Scientist: The target is a bacterial HTH hxlR-type domain-containing protein, possibly a single domain of it: MKAEAEKDERLTCEVETTLKVIGGRWKVLIIRELLSGIKRFGELQRALPGITQKMLTQQLREMEEDGIIHRQVYAQIPPKVEYSLTPLGVSLQPILHAMHEWAVKHYYQTNINQKSQVEPI

The starting design is an 88-residue minibinder: SMSLKDLLVEYGFILKKNFPDIPDTKEEMKEILRNRKKLLKLLKEYYESEGIPFEEAKDFVYSVLPDLSDEFFDEVVEEYFKRKKERQ

In silico complex, binder last:
Amino acid sequence: MKAEAEKDERLTCEVETTLKVIGGRWKVLIIRELLSGIKRFGELQRALPGITQKMLTQQLREMEEDGIIHRQVYAQIPPKVEYSLTPLGVSLQPILHAMHEWAVKHYYQTNINQKSQVEPI
Amino acid sequence: SMSLKDLLVEYGFILKKNFPDIPDTKEEMKEILRNRKKLLKLLKEYYESEGIPFEEAKDFVYSVLPDLSDEFFDEVVEEYFKRKKERQ
């Protein structure tokens, strides 16, 4: 009985670990872009309106450290740098899908109800 | 087949050839190769003169250069001057 309670308490710690990996606005959006294939830095930046070069650099570095993306450098002139998802990174796709589905349902219900209450005839 | 060290050494030669007024000292070469703003400015000019899109310079400078240690740049500069002697 007590071992089961301790296992349940650790569930909260495990979700926090996942949040550290995918947390913030940009990392899930970067994963979504990389699910469609290999991308260069400029392609990622153009796909993420509002992200600065400094922010994208920091996000990609953190994601590489966490092992969810791979940075391939081709040492040539000019150099080529490519980003892709690792198998670990690809394994996050079902989580992102669930987050998307929840947001679609919540946005539709919340915005429809709020608009009906705020906008009288 | 080219290493990142070899790449940066070749950048040293390319930059010196295209910008001859760059002082040919270990300190100045190290500063140019490790300083992202200086290197990016010179690479932009080089890439544009060669008809190469600026994205290639931005990608390398922002995604690769910050991960290289100060000691790595010391090695690059030492190799640059070694190869410069051999070319003489």
């Amino acid at each position: 009985m007590k071992a089961e309670a301790e296992k349940d308490e650790r569930l909260t710690c495990e979700v926090e670990t996942t949040l550290k990996v995918i947390g913030g606005r940009w990392k899930v959006l970067i994963i979504r872009e990389l699910l469609s294939g290999i991308k260069r830095f400029g392609e990622l930046q153009r796909a993420l309106p509002g992200i600065t070069q400094k922010m994208l650099t920091q996000q990609l570095r953190e994601m590489e450290e966490d092992g969810i993306i791979h940075r391939q450098v081709y040492a040539q002139i000019p150099p080529k740098v490519e980003y892709s998802l690792t198998p670990l990174g690809v394994s996050l796709q079902p989580i992102l899908h669930a987050m998307h589905e929840w947001a679609v349902k919540h946005y539709y219900q919340t915005n429809i109800n709020q608009k009906s209450q705020v906008e009288p005839i | 087949s080219m290493s990142l060290k070899d790449l940066l050494v070749e950048y040293g030669f390319i930059l010196k050839k295209n910008f001859p007024d760059i002082p040919d000292t270990k300190e100045e070469m190290k500063e140019i190769l490790r300083n992202r703003k200086k290197l990016l400015k010179l690479l932009k000019e080089y890439y544009e003169s060669e008809g190469i899109p600026f994205e290639e310079a931005k990608d390398f400078v922002y995604s690769v250069l910050p991960d290289l240690s100060d000691e790595f740049f010391d090695e690059v500069v030492e190799e640059y001057f070694k190869r410069k002697k051999e070319r003489q």

How does it sit?

Colleague: Binder helix 1 and nearby residues gather around the target loop from A75 to P79. Helix 4 runs across the target's F41, Q53 and V73, with the binder's E56 pairing with target R40, and its D67 with R61 and R71. All structures and binding effects here are computed predictions, not measurements.

Scientist: The first candidate has E55->A, Y62->F and V64->D, all in helix 4. E55 has no lasting contact, Y62 hydrogen-bonds to target Q53, and V64 rests against target V73. What happens?

Colleague: Predicted binding is reduced, and no reliable pose emerges, so explanations are tentative. Phenylalanine lacks the hydroxyl of tyrosine, and aspartate puts charge beside a hydrophobic residue. Either could hurt.

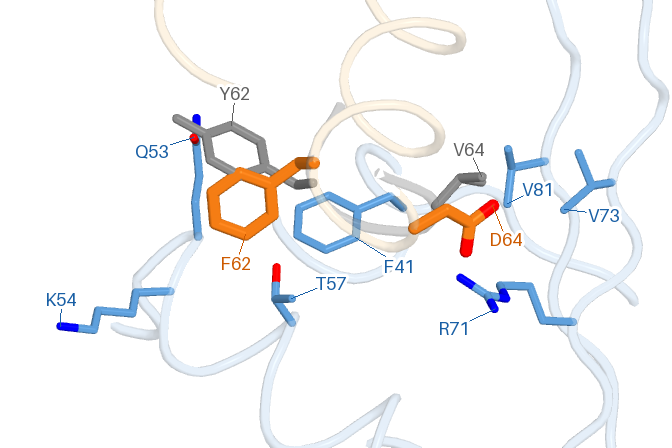
V64->D and Y62->F overlaid on the earlier pose near target Q53 and V73, with old side chains gray, new ones orange and target residues blue. Throughout, dashed lines are the polar contacts of just the one model drawn; the text goes by what most predictions agree on, which may be fewer bonds.

Scientist: What about L39->F with D59->N? L39, in helix 3, has no steady contact, while D59 in helix 4 touches target F41 and hydrogen-bonds to the G42 backbone.

Colleague: This candidate underperforms the start in silico. Its placement is uncertain, and since asparagine can also hydrogen-bond, the old contacts offer no clear explanation.

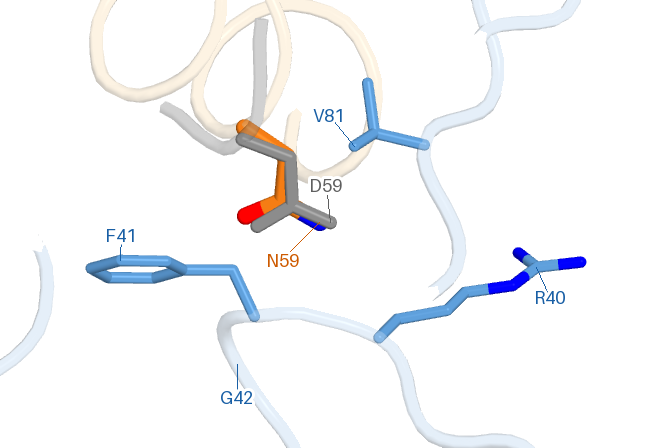
D59->N near target R40, F41 and G42.

Scientist: And E56->L with S63->F? E56 pairs with target R40 and touches P78, and S63 has a backbone hydrogen bond with target R71.

Colleague: It is less likely to bind, by the model, and has no dependable pose. Leucine cannot form the salt bridge, and phenylalanine may be too bulky for the serine's place.

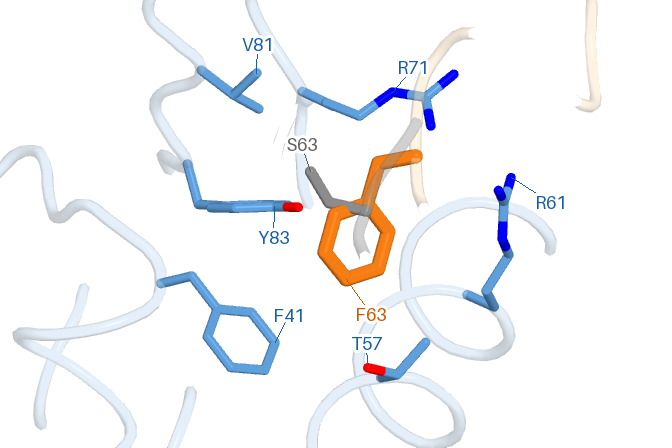
S63->F near target R71, V81 and Y83.

Scientist: Suppose L39->F comes with S63->D and P66->L. L39 is off the interface, S63 bonds to target R71, and P66 only grazes target R61.

Colleague: That is predicted to impair binding. The pose is unresolved, but aspartate might be awkward beside the target's V81 and Y83, and replacing proline could reshape helix 4.

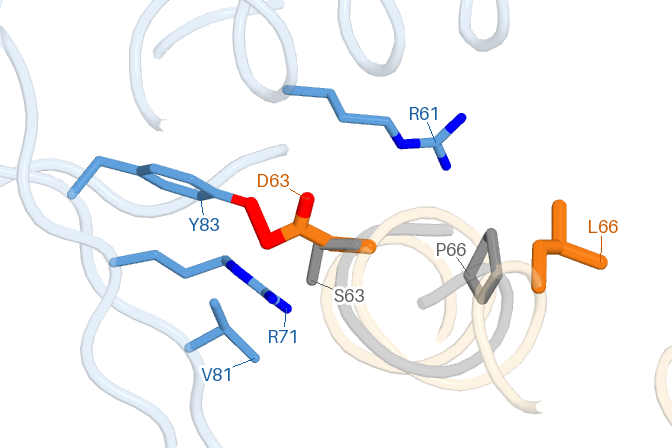
S63->D and P66->L near target R61, R71 and Y83.

Scientist: How about M2->E with V64->D? M2, in the opening loop, lies against target A75, and V64 against V73.

Colleague: Predicted binding falls, with no trustworthy placement. Both replacements put charge at nonpolar contacts, where shedding water is probably costly.

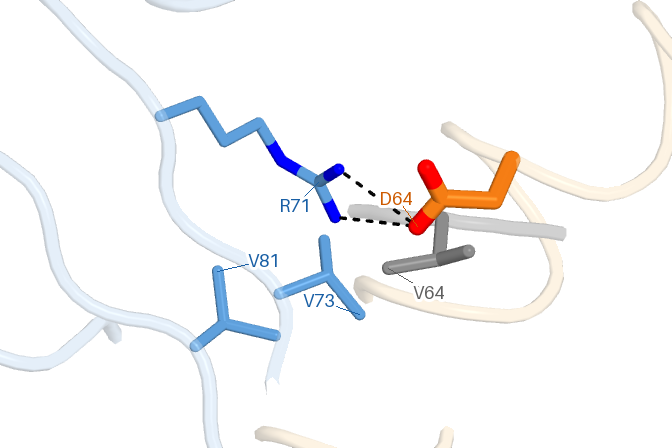
V64->D near target R71, V73 and V81.

Scientist: Take E56->L, F60->Y, Y62->N and S63->V, all in helix 4. The old residues meet the target's R40 and P78, P79, Q53, and R71, respectively.

Colleague: The candidate underperforms in silico and finds no convincing pose. Giving up both a salt bridge and an aromatic ring may be responsible, though the replacements cannot be separated.

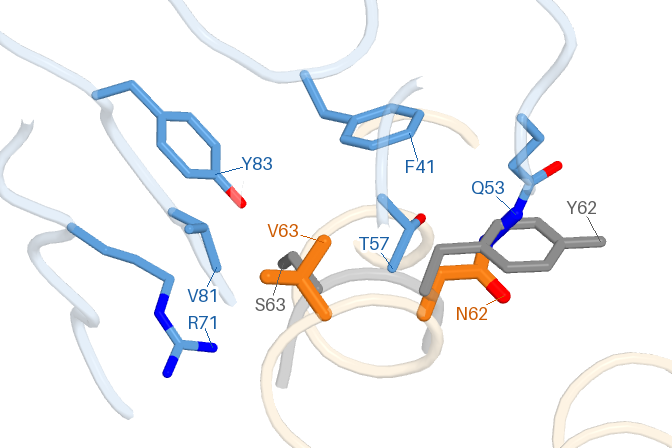
S63->V and Y62->N near target F41, Q53, R71 and Y83.

Scientist: What of L7->V, K58->I, Y62->K and V64->Y? L7 in helix 1 touches target A75 and I77. K58 brushes target Q53, Y62 bonds to it, and V64 meets V73.

Colleague: By the model, binding is less likely, and the arrangement is uncertain. A shorter residue at 7, a lost ring at 62 or crowding at 64 could each weaken the fit.

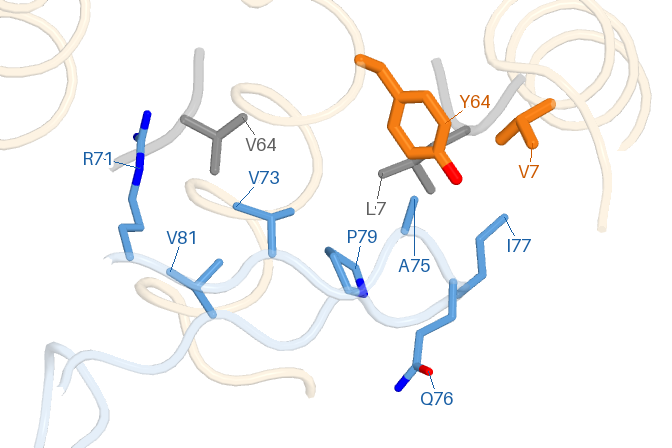
L7->V and V64->Y overlaid on the earlier pose near target V73, A75 and I77.

Scientist: And Y11->F with Y46->L? Y11 in helix 1 leans on target I77, which Y46 in helix 3 hardly reaches.

Colleague: Predicted binding is reduced, without a reliable pose. Phenylalanine keeps the ring, so the contacts say little about why. The tyrosines might help support the binder's own fold.

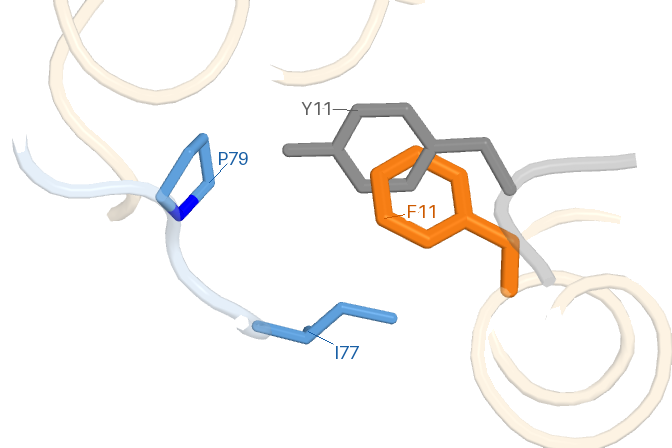
Y11->F overlaid on the earlier pose near target I77 and P79.

Scientist: Consider L7->Y, E55->M, K58->I and F60->H. L7 meets target A75 and I77, E55 has no steady partner, K58 skims Q53, and F60 sits against P79.

Colleague: These are predicted to impair binding, and the placement is doubtful. Tyrosine and histidine bring polar groups to a largely nonpolar target loop, which may suit it poorly.

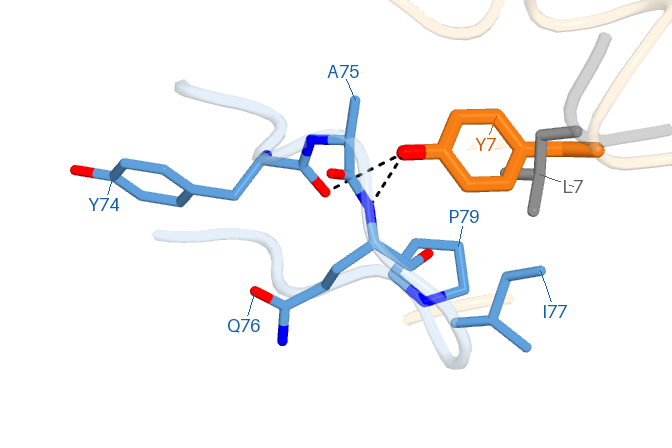
L7->Y near target A75, I77 and P79.

Scientist: What about M2->I, where methionine touches target A75, with E55->L, where glutamate has no lasting contact?

Colleague: It underperforms in silico, with no settled pose. Perhaps flexible methionine fits better than branched isoleucine, but the loss could equally come from position 55.

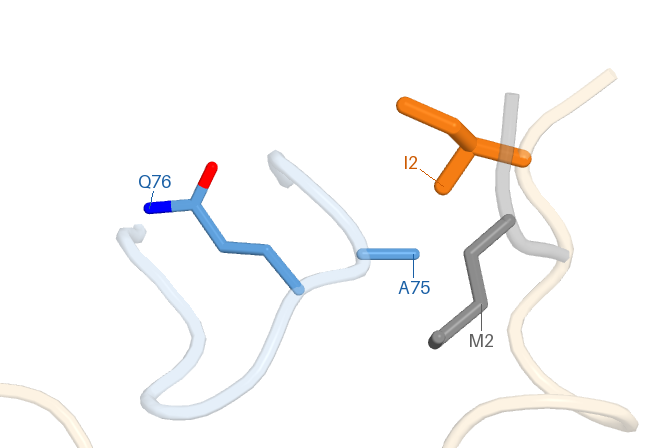
M2->I overlaid on the earlier pose near target A75 and Q76.

Scientist: And L7->F, Y46->M and D59->Y? L7 contacts target A75 and I77, Y46 grazes I77, and D59 meets F41 and G42.

Colleague: The model makes this one less likely to bind and cannot place it reliably. Large rings at 7 and 59 might crowd close contacts.

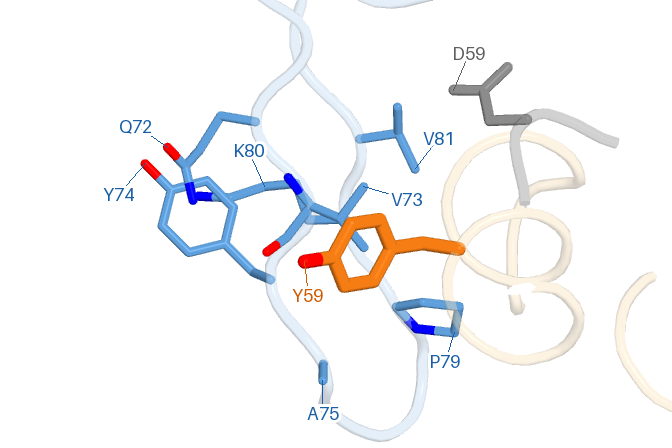
D59->Y overlaid on the earlier pose, with target V73, P79 and V81.

Scientist: How does K58->L with D67->Q fare? K58 scarcely meets target Q53. D67 pairs with target R61 and R71 but lies near the like-charged E64.

Colleague: Predicted binding drops, and the pose is uncertain. Glutamine would ease the repulsion but forfeit the salt bridges, which may matter more.

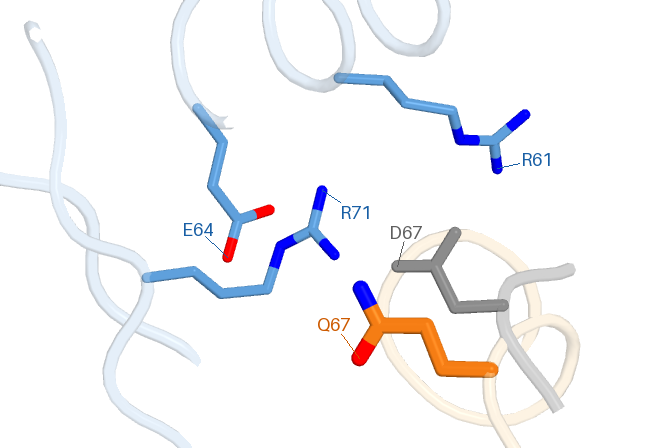
D67->Q near target R61, E64 and R71.

Scientist: What about R36->E, I52->L and S63->A? R36 in helix 3 has no steady contact, the loop residue I52 touches target P78, and S63 has its backbone bond with R71.

Colleague: Predicted binding is greatly improved, and this becomes the running best. A63 keeps the backbone bond and nestles against target Y83. Binder Y62 gains contact with F41 and a backbone hydrogen bond with T57, and V64 reaches V81. Neither E36 nor L52 holds a steady contact. A small, helix-favoring alanine may seat helix 4 more closely, consistent with the poorer candidates carrying phenylalanine, aspartate or valine there, but no replacement is isolated.

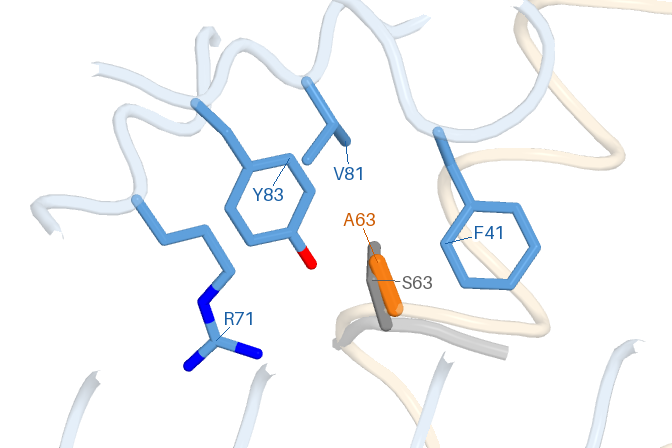
S63->A near target R71, V81 and Y83.

Scientist: On that design, take E28->S in helix 2, L39->F and E50->K in helix 3, and D59->N. Only D59 has steady contacts: target F41, the G42 backbone and now a salt bridge with R40.

Colleague: It outperforms the running best in silico, and all four replacements carry forward. N59 loses the salt bridge but keeps the rest, and the other three stay off the target. Binder Y11 gains P79, while F60 loses V73 and V64 loses V81. These shifts do not clearly explain the gain. L39->F and D59->N underperformed together on the starting design, so either their effect depends on context or their companions make the difference.

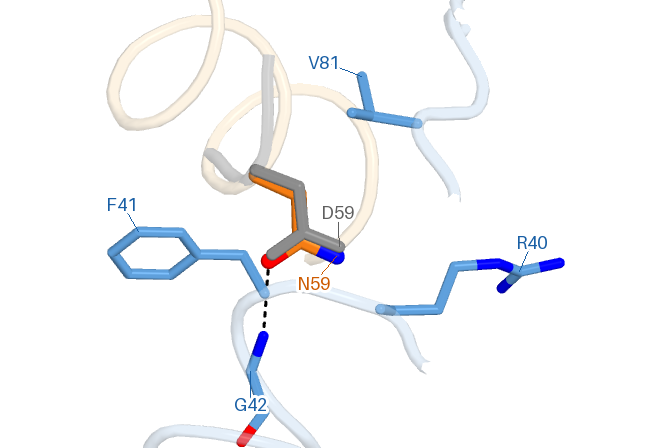
D59->N near target R40, F41 and G42.

Scientist: Then E56->D, N59->A, P66->A and D67->K? E56 pairs with target R40, N59 meets F41 and G42, P66 now touches T57, and D67 pairs with R61 and R71.

Colleague: That is far less likely to bind, by the model, so the running best stands. D56 keeps its salt bridge, but A59 retains only F41, and A66 and K67 lose their contacts. Binder E55 gains G42, while F60 loses V81 and Y62 loses F41 and T57. A lysine facing arginines is a plausible cause, as is the missing hydrogen bond to G42.

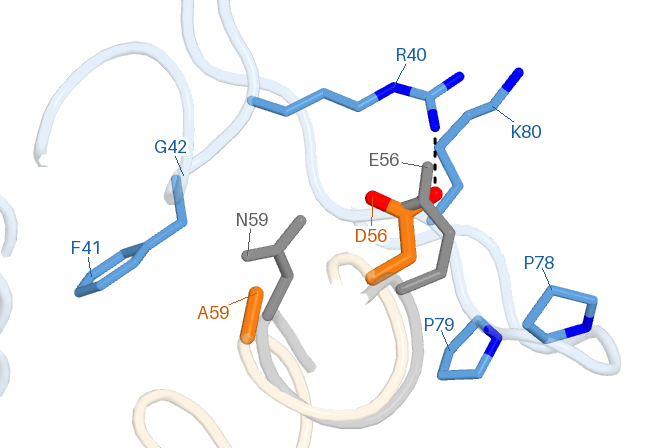
E56->D and N59->A near target R40, F41 and G42.

Scientist: What about G12->A in helix 1 and E45->K in helix 3? Neither old residue has a steady target contact.

Colleague: They are predicted to improve binding, giving a new running best. The new residues stay off the target too, so contacts do not explain it. Alanine may stabilize helix 1 better than glycine, or lysine may improve the binder's charge balance.

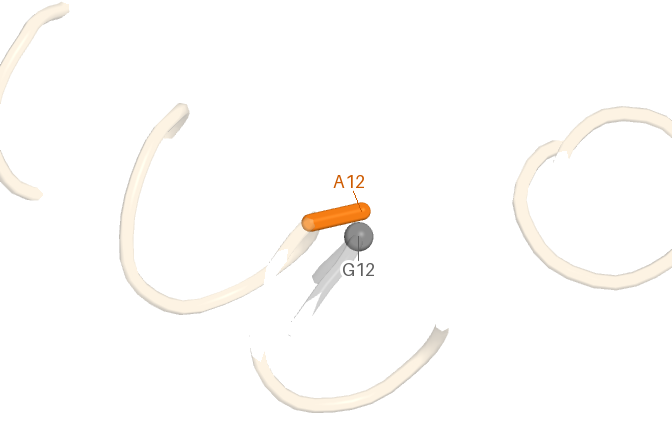
G12->A, with no target residue close enough to be drawn.

Scientist: And L7->V with N59->I? L7 lies against target A75 and I77, while N59 touches F41 and bonds to the G42 backbone.

Colleague: Predicted binding is sharply reduced, and neither is kept. V7 retains both partners, but I59 keeps only F41. Binder F60 shifts from V81 to V73, Y62 loses F41, and E55 loses a salt bridge it had acquired with R46. As with alanine at 59, losing the hydrogen bond may unsettle helix 4, though the shorter V7 could contribute.

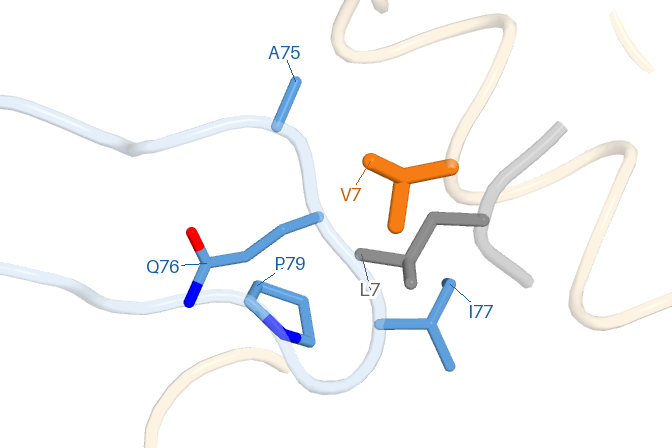
L7->V near target A75, I77 and P79.

Scientist: Which design is best overall?

Colleague: The one carrying G12->A, E28->S, R36->E, L39->F, E45->K, E50->K, I52->L, D59->N and S63->A. It far outperforms the start in silico, with a confidently predicted interface in which E36 now hydrogen-bonds to target Q53.

Its sequence is: SMSLKDLLVEYAFILKKNFPDIPDTKESMKEILRNEKKFLKLLKKYYESKGLPFEEAKNFVYAVLPDLSDEFFDEVVEEYFKRKKERQ

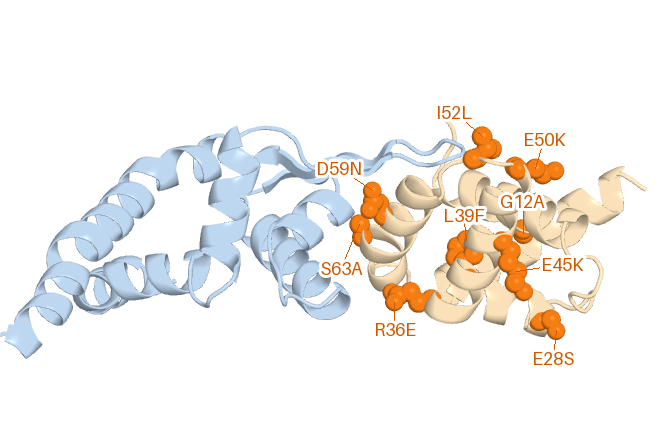
The final complex, with the target pale blue, the binder pale orange and side chains that differ from the start as orange spheres.

Scientist: So what does this target want from a binder?

Colleague: The predictions favor nonpolar cover for the target loop from A75 to P79, supplied by the binder's M2, L7, Y11, I14 and F60. Along helix 4, they favor acids at 55, 56 and 67 facing target R46, R40 and the R61 and R71 pair. Position 59 suits a compact polar side chain that can hydrogen-bond to the G42 backbone. They also favor tyrosine at 62 against target F41 and Q53, a small alanine at 63 beside Y83, valine at 64 against V73, and proline at 66 against T57.

They argue against charge at the nonpolar contacts, bulk at 63, a nonpolar residue at 59, and a neutral or positive one at 67. Every replacement came with others, so these preferences are inferences from combinations.